Q: What chemical problem does this site pose?

A: The target, a Streptomyces ROK family protein or perhaps one domain of it, mixes charged and greasy side chains along its helices, beside loop and strand backbone. A binder has to cover the greasy parts without stranding polar groups. All structures and binding effects here come from computer prediction, not experiment.

Q: The target sequence is: MPNDLVAALDIGGTKIAGALVDGGGGLLTRVQRPTPAREDATRMSAAVDAVLRELTEAPAWTRVAAVGIGSAGPV

The starting nanobody, numbered sequentially, is: EVQLVESGGGLVQAGGSLRLSCAASGRSISDANMGWFRQAPGKERTFVARITGRTGTTYYADSVKGRFTISRDNAKNTVYLQMNSLKPEDTAIYYCAAQVIDPGLKLNDYWGQGTQVTVSS

A model of the two together, with the target as the first chain:
């Protein structure tokens, strides 16, 4: 659909960010949480899930056709 | 697994009212995102109303704002759509949908079988 959105999550060293992204690359909703210590896999998983849950609360969520997850920077 | 059963559809004159119910079973929908969609003959299914699981925030399509109200009764595991000031353009099959979010980025969508609403002029 031409008005479809993508939910994009970006797992960074300092912050986990999420957004709803339109076809032109514009961001409609932005969410972020601090990145937990990398040794704490349970807290990391919970933080990523929390960002996704908050994105699903957005007005435009019904237009989301896909979810993409990325990791920024050197690892 | 979630099973959704819609009820309350029927034939109504323009200007009238109907209340649709969506009874959920299999698991609680208290934290699920719930919505109503509709499909007119020969058309694609379109968004009508949504109530979010975390905050209970409601959203409406522009075509129904001020006339339709979505609500949730968690004790009955049921979602409602109160439809007032009905127009012939509201004629459609109305579907209830649930989006359940499980740990590990698991989004699961469930749909009811639909209930027919027919608004005569």
């Amino acid at each position: 659909m031409p008005n479809d959105l993508v939910a994009a999550l970006d797992i960074g060293g300092t912050k986990i960010a999420g957004a709803l992204v339109d076809g032109g690359g514009g961001l409609l909703t932005r969410v972020q949480r601090p990145t937990p210590a990398r040794e704490d896999a349970t807290r990391m998983s919970a933080a990523v899930d929390a960002v996704l849950r908050e994105l699903t609360e957005a007005p435009a969520w019904t237009r989301v056709a896909a979810v993409g997850i990325g990791s920024a920077g050197p690892v | 697994e979630v099973q959704l059963v819609e009820s309350g559809g029927g034939l109504v004159q323009a200007g009238g009212s109907l209340r649709l119910s969506c009874a959920a079973s299999g698991r609680s929908i208290s934290d699920a995102n719930m919505g109503w969609f509709r499909q007119a003959p020969g058309k694609e299914r379109t968004f009508v109303a949504r109530i979010t699981g975390r905050t209970g925030t409601t959203y409406y399509a522009d075509s129904v704002k001020g006339r339709f109200t979505i609500s949730r009764d968690n004790a009955k595991n049921t979602v409602y759509l109160q439809m007032n000031s009905l127009k012939p353009e509201d004629t459609a099959i109305y579907y209830c949908a649930a989006q359940v979010i499980d740990p590990g980025l698991k989004l699961n969508d469930y749909w009811g079988q639909g209930t027919q609403v027919t608004v005569s002029s």

What happens on changing binder arginine 54 to asparagine and leucine 105 to asparagine?

A: Predicted affinity is about unchanged, so the parent sequence stays. In CDR2, Asn54 keeps the backbone hydrogen bond to target Glu57. In CDR3, Asn105 gives up packing on target Leu52 and Ile69 but hydrogen-bonds to Ser45 and Asp49, perhaps an even trade.

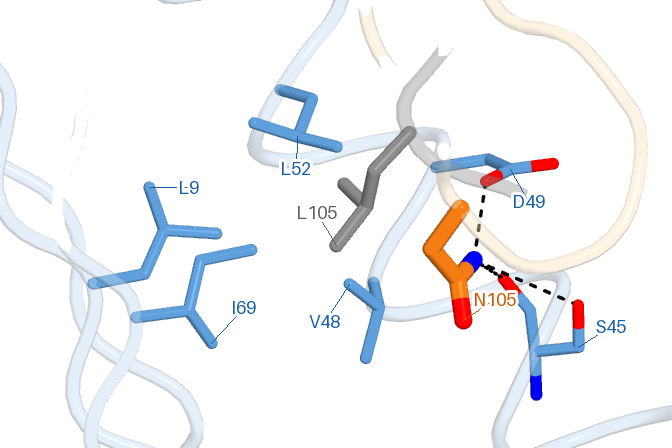
Leucine 105 to asparagine near target Ser45, Asp49 and Leu52, with the old side chain gray, the new orange and the target blue. The close-ups each come from a single predicted structure, whose polar contacts are dashed; the text follows the consensus of the predictions, so the two can differ.

Q: What about leucine 105 to arginine?

A: This is expected to reduce affinity. Leucine packs against target Val48, Leu52 and Ile69, while the arginine design has no reliable placement, leaving the cause open.

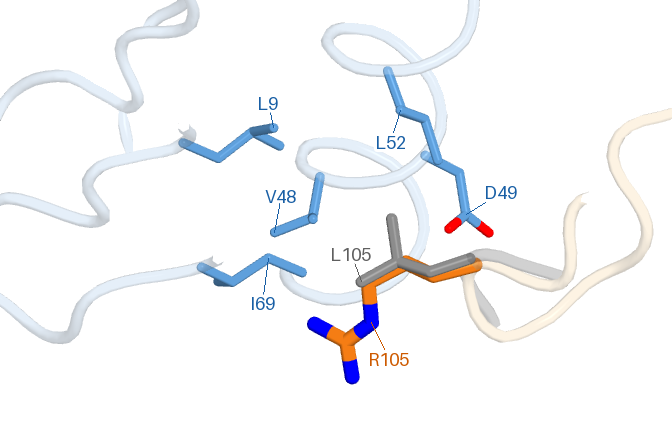
Leucine 105 to arginine near target Val48, Asp49 and Leu52.

Q: Glycine 53 to lysine, with proline 103 to tyrosine?

A: The pair comes out behind in the prediction. The original residues only graze target Glu57 and Asp49, respectively, and the new pose is uncertain. Replacing glycine and proline may disturb the loops' shapes.

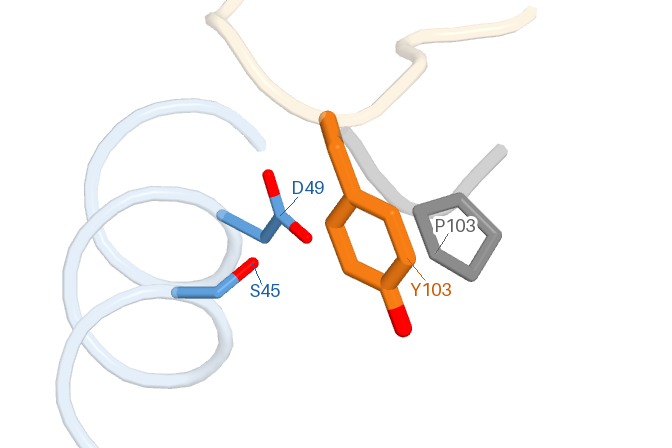
Proline 103 to tyrosine, laid onto the parent's pose, near target Ser45 and Asp49.

Q: Glycine 53 to leucine, with leucine 107 to valine?

A: Affinity is expected to fall, and no dependable pose emerges. Position 53 may lack room, or valine may be too short to reach target Leu52 and Trp61 as Leu107 does.

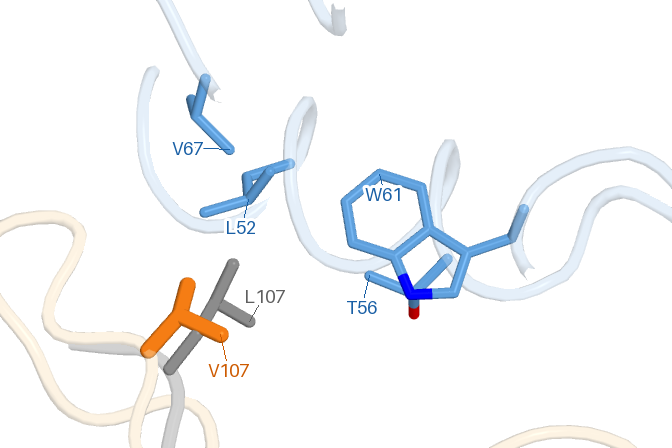
Leucine 107 to valine near target Leu52 and Trp61.

Q: And leucine 105 to aspartate?

A: It comes out behind in the prediction, without a trustworthy pose. Plausibly, a negative charge sits poorly among leucine's greasy partners and beside target Asp49.

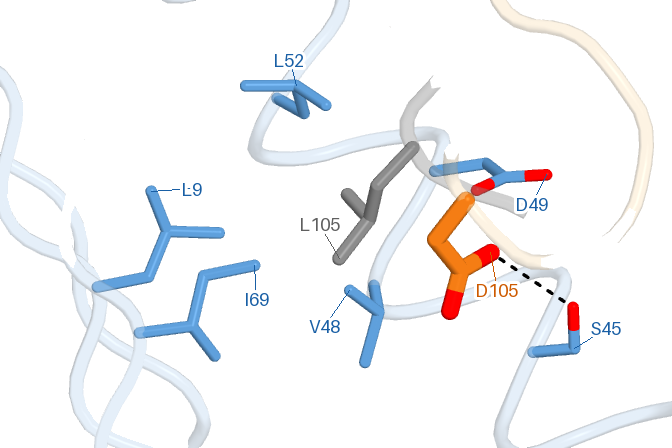
Leucine 105 to aspartate near target Val48, Asp49 and Leu52.

Q: Isoleucine 101 to leucine, with leucine 107 to isoleucine?

A: These CDR3 substitutions are expected to enhance affinity, and both enter the parent sequence. Leu101 still packs on target Arg53 and Thr56, though its backbone bond to Arg53 goes. Ile107 still meets target Leu52 and Trp61. Shifted branching may fit better, but the contacts do not explain the gain.

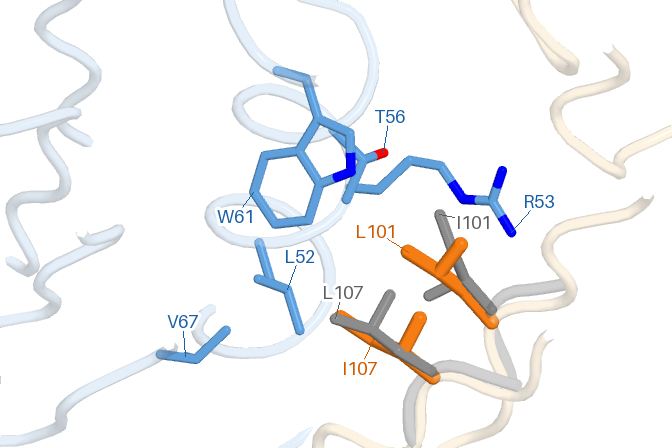
Isoleucine 101 to leucine and leucine 107 to isoleucine near target Leu52, Arg53 and Trp61.

Q: Arginine 54 to tryptophan, glutamine 99 to lysine and leucine 105 to arginine?

A: Together they come out ahead in the prediction and are carried forward. Trp54 adds packing on target Glu57. In CDR3, Lys99 trades glutamine's hydrogen bond to target Trp61 for packing on Trp61 and Thr62 and bonds to the Thr62 and Val64 backbone.

Arg105 forms a salt bridge with target Asp49 and hydrogen-bonds to Ser45, while its long stem covers Val48 and Leu52. It fared poorly alone in the starting sequence, so its value probably depends on the other substitutions.

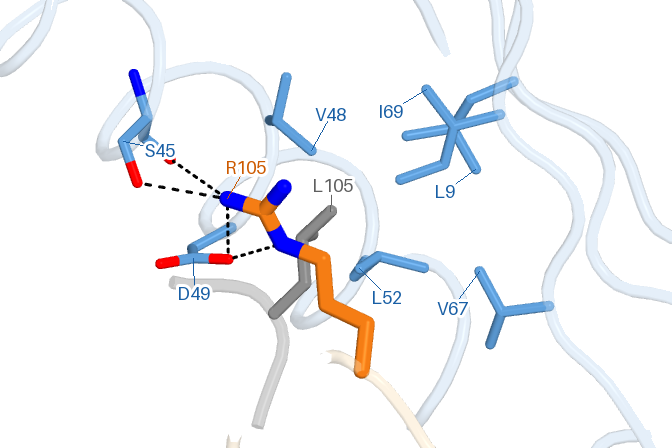
Leucine 105 to arginine near target Ser45, Val48, Asp49 and Leu52.

Q: Arginine 50 to phenylalanine, with threonine 55 to lysine?

A: Enhanced affinity is expected, and this becomes the parent sequence. In CDR2, Arg50's bonds to the backbone of target Thr56, Ala58 and Pro59 give way to a ring resting on Trp61 and Thr62. Lys55 loses threonine's side-chain bond to target Glu57, but binder Thr57 supplies one. Either greasy packing or positive charge near the glutamate could contribute.

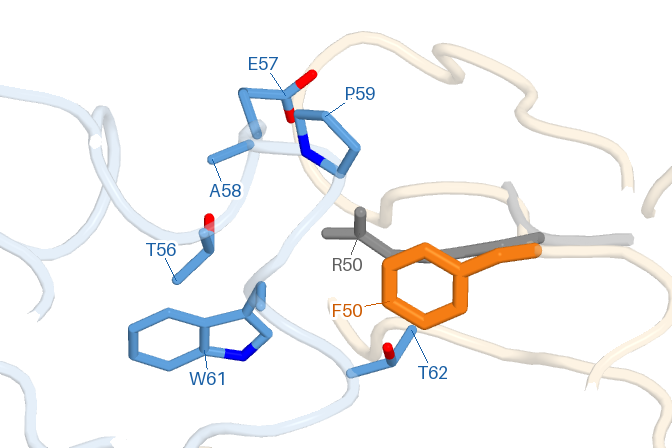
Arginine 50 to phenylalanine near target Pro59, Trp61 and Thr62.

Q: Asparagine 33 to tyrosine, in CDR1?

A: The prediction is about level, and the parent stays. Tyrosine loses asparagine's bond to the target's Thr56 backbone, keeps touching Trp61 and adds Thr62, perhaps offsetting the loss.

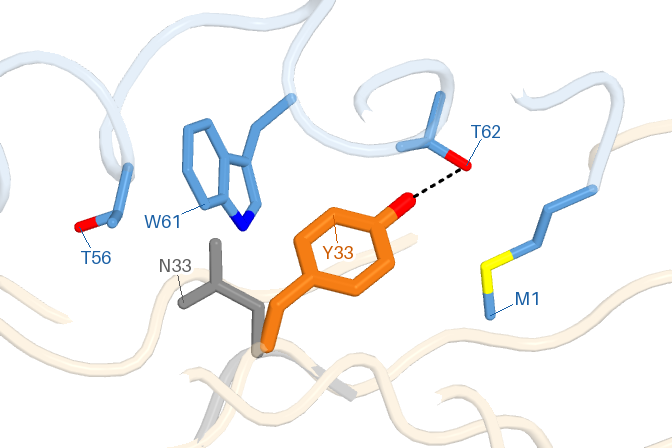
Asparagine 33 to tyrosine near target Thr56, Trp61 and Thr62.

Q: Asparagine 33 to glutamine?

A: No real change in affinity is expected, so it is not kept. The longer amide likewise exchanges the bond to target Thr56 for packing on Thr62.

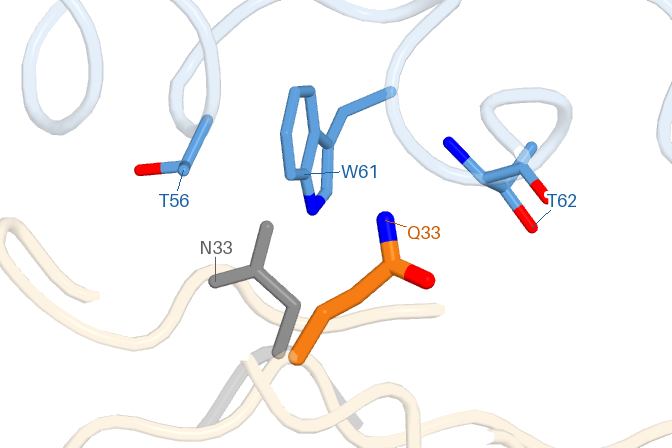
Asparagine 33 to glutamine near target Thr56, Trp61 and Thr62.

Q: Isoleucine 107 to proline?

A: That is expected to reduce affinity. In this parent, Ile107 spans target Trp61 and Val64 through Val67. Proline retains only Ala65, Ala66 and Val67, suggesting that its compact ring covers too little, or that it constrains the loop.

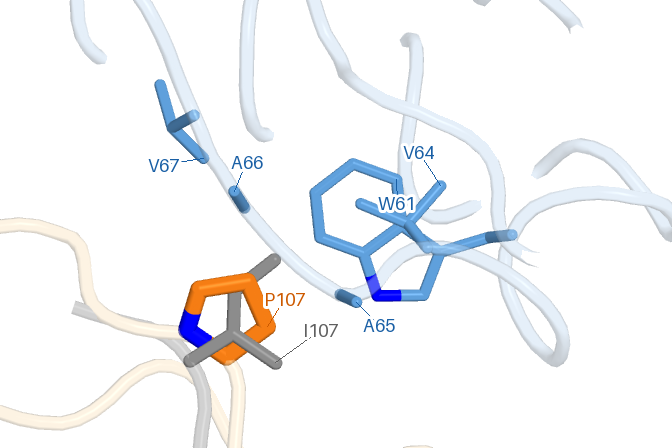
Isoleucine 107 to proline near target Trp61, Val64 and Val67.

Q: Asparagine 33 to alanine?

A: Alanine comes out ahead in the prediction and joins the parent sequence. It drops the bond to target Thr56 and only brushes Trp61, so contacts do not account for the gain. Since tyrosine and glutamine were neutral, a small side chain may simply leave its neighbors more room.

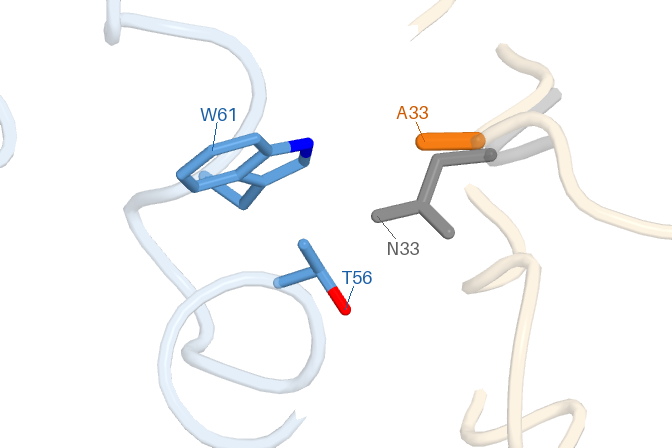
Asparagine 33 to alanine near target Thr56 and Trp61.

Q: Aspartate 109 to valine, in CDR3?

A: Affinity is expected to drop sharply. Aspartate hydrogen-bonds to target Asn3, whereas valine makes no lasting contact. The carboxylate might also steady binder Lys99, which shares that partner.

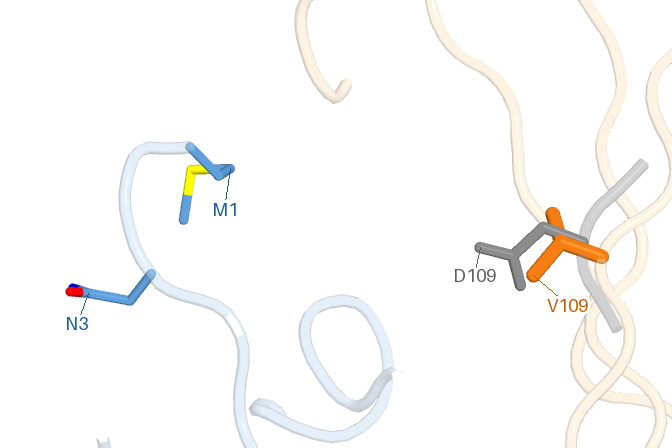
Aspartate 109 to valine near target Met1 and Asn3.

Q: Glycine 53 to serine, with lysine 99 to proline?

A: This design comes out far behind in the prediction, with no credible pose. Proline cannot donate lysine's hydrogen bonds to target Asn3, Thr62 and Val64, although losing the flexible glycine could also matter.

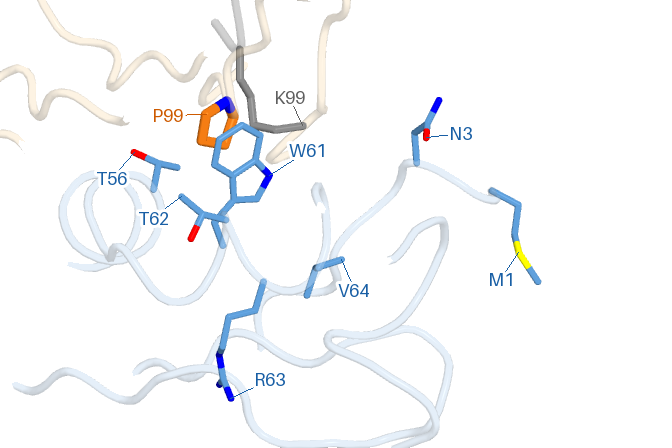
Lysine 99 to proline near target Asn3, Trp61, Thr62 and Val64.

Q: Lysine 99 to arginine?

A: A large reduction in affinity is expected. Arginine keeps lysine's hydrogen-bond partners and adds the target's Trp61 backbone, but loses packing on Met1. Binder Asp109 also lets go of target Asn3, and binder Ile107 of Ala65. The broader tip may displace its neighbors, so matching the charge seems insufficient.

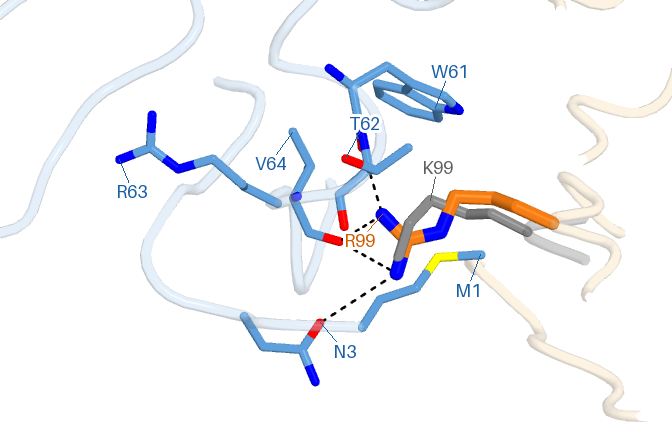
Lysine 99 to arginine near target Met1, Asn3 and Trp61.

Q: Threonine 52 to lysine, lysine 55 to serine and arginine 105 to phenylalanine?

A: The prediction puts these far behind, and the pose is unresolved. They alter CDR2's hold on target Glu57 and remove the salt bridge to Asp49 at once, so none can be singled out.

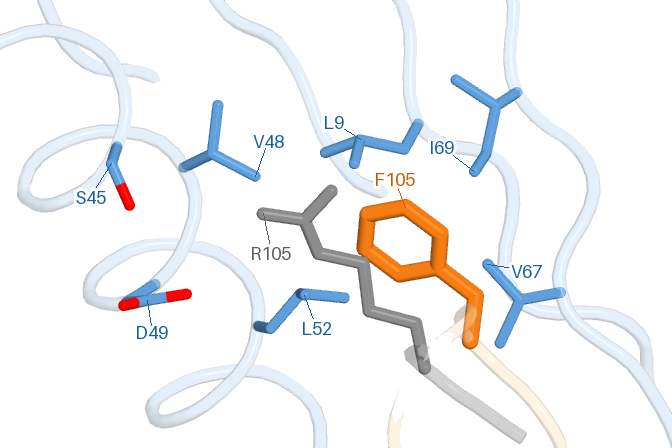
Arginine 105 to phenylalanine near target Ser45, Asp49 and Leu52.

Q: Phenylalanine 50 to serine, with tryptophan 54 to tyrosine?

A: Predicted affinity holds about steady, and the parent stays. Ser50 leaves target Trp61 and scarcely reaches Thr62. Tyr54 loses packing on target Glu54 and Glu57 but keeps Arg53 and the backbone bond to Glu57. The lost packing appears dispensable.

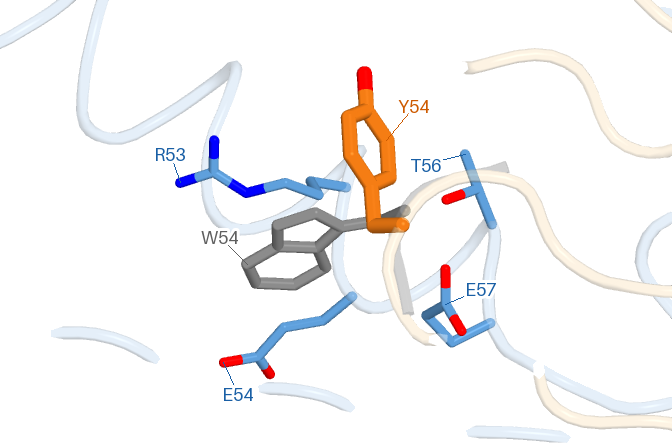
Tryptophan 54 to tyrosine near target Arg53, Glu54 and Glu57.

Q: Lysine 99 to leucine, with aspartate 109 to valine?

A: They are expected to reduce affinity greatly, and no convincing pose appears. Neither side chain can hydrogen-bond to target Asn3. Val109 alone was already very costly, so leucine's share is unknown.

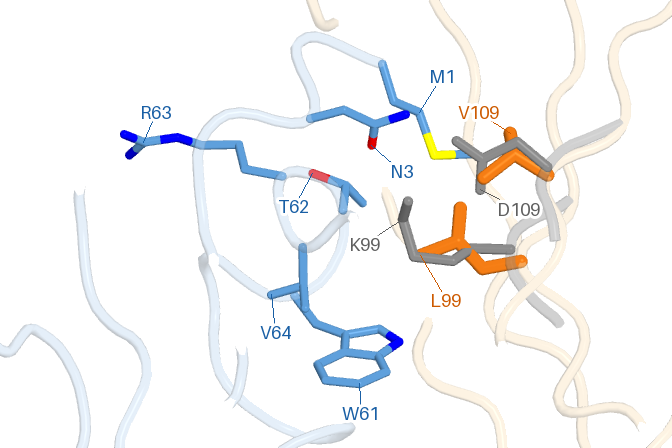
Lysine 99 to leucine and aspartate 109 to valine, laid onto the parent's pose, near target Met1, Asn3 and Trp61.

Q: Threonine 52 to alanine, with arginine 105 to leucine?

A: This comes out behind in the prediction. Ala52 touches target Glu57 without threonine's hydrogen bond. Leu105 packs on target Val67 and Ile69 but gives up Ser45, Val48, Asp49 and Leu52. Either loss could be responsible.

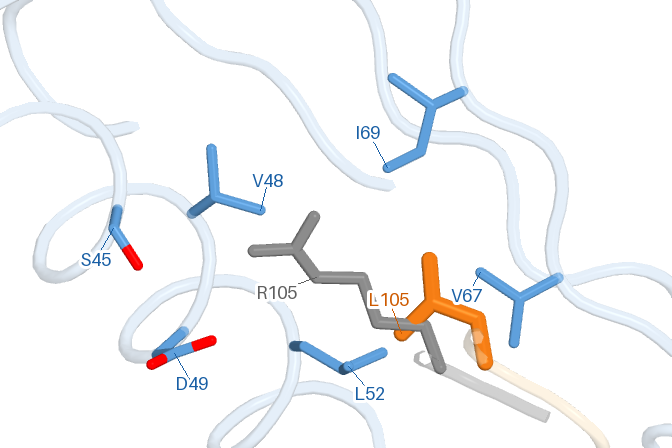
Arginine 105 to leucine near target Asp49, Val67 and Ile69.

Q: Which design is best overall?

A: The parent carrying Ala33, Phe50, Trp54, Lys55, Lys99, Leu101, Arg105 and Ile107. It comes out far ahead of the start in the prediction, with a confidently modelled interface.

Its sequence is: EVQLVESGGGLVQAGGSLRLSCAASGRSISDAAMGWFRQAPGKERTFVAFITGWKGTTYYADSVKGRFTISRDNAKNTVYLQMNSLKPEDTAIYYCAAKVLDPGRKINDYWGQGTQVTVSS

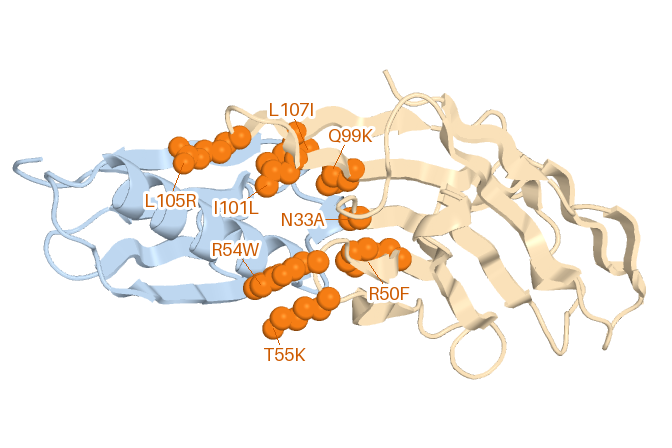
The final complex, with the target pale blue, the binder pale orange and side chains that differ from the start as orange spheres.

Q: What does this target want from a binder?

A: The predictions favor a CDR3 that combines precise polar contacts with greasy cover. Binder Lys99 reaches the target's Thr62 and Val64 backbone and shares Asn3 with binder Asp109. A branched hydrophobic residue at 107 covers target Trp61 and the nearby strand. In this setting, binder Arg105 suits both target Asp49 and the greasy patch beside it.

In CDR2, they favor hydrogen-bond donors around target Glu57, including binder Thr52 and Thr57. Binder positions 50 and 54 seem more forgiving, and alanine does best of the residues tried at 33.

They argue against arginine at 99, valine at 109, proline at 107 and aspartate at 105. Replacing binder Gly53 also looks risky, though it was only changed alongside other substitutions.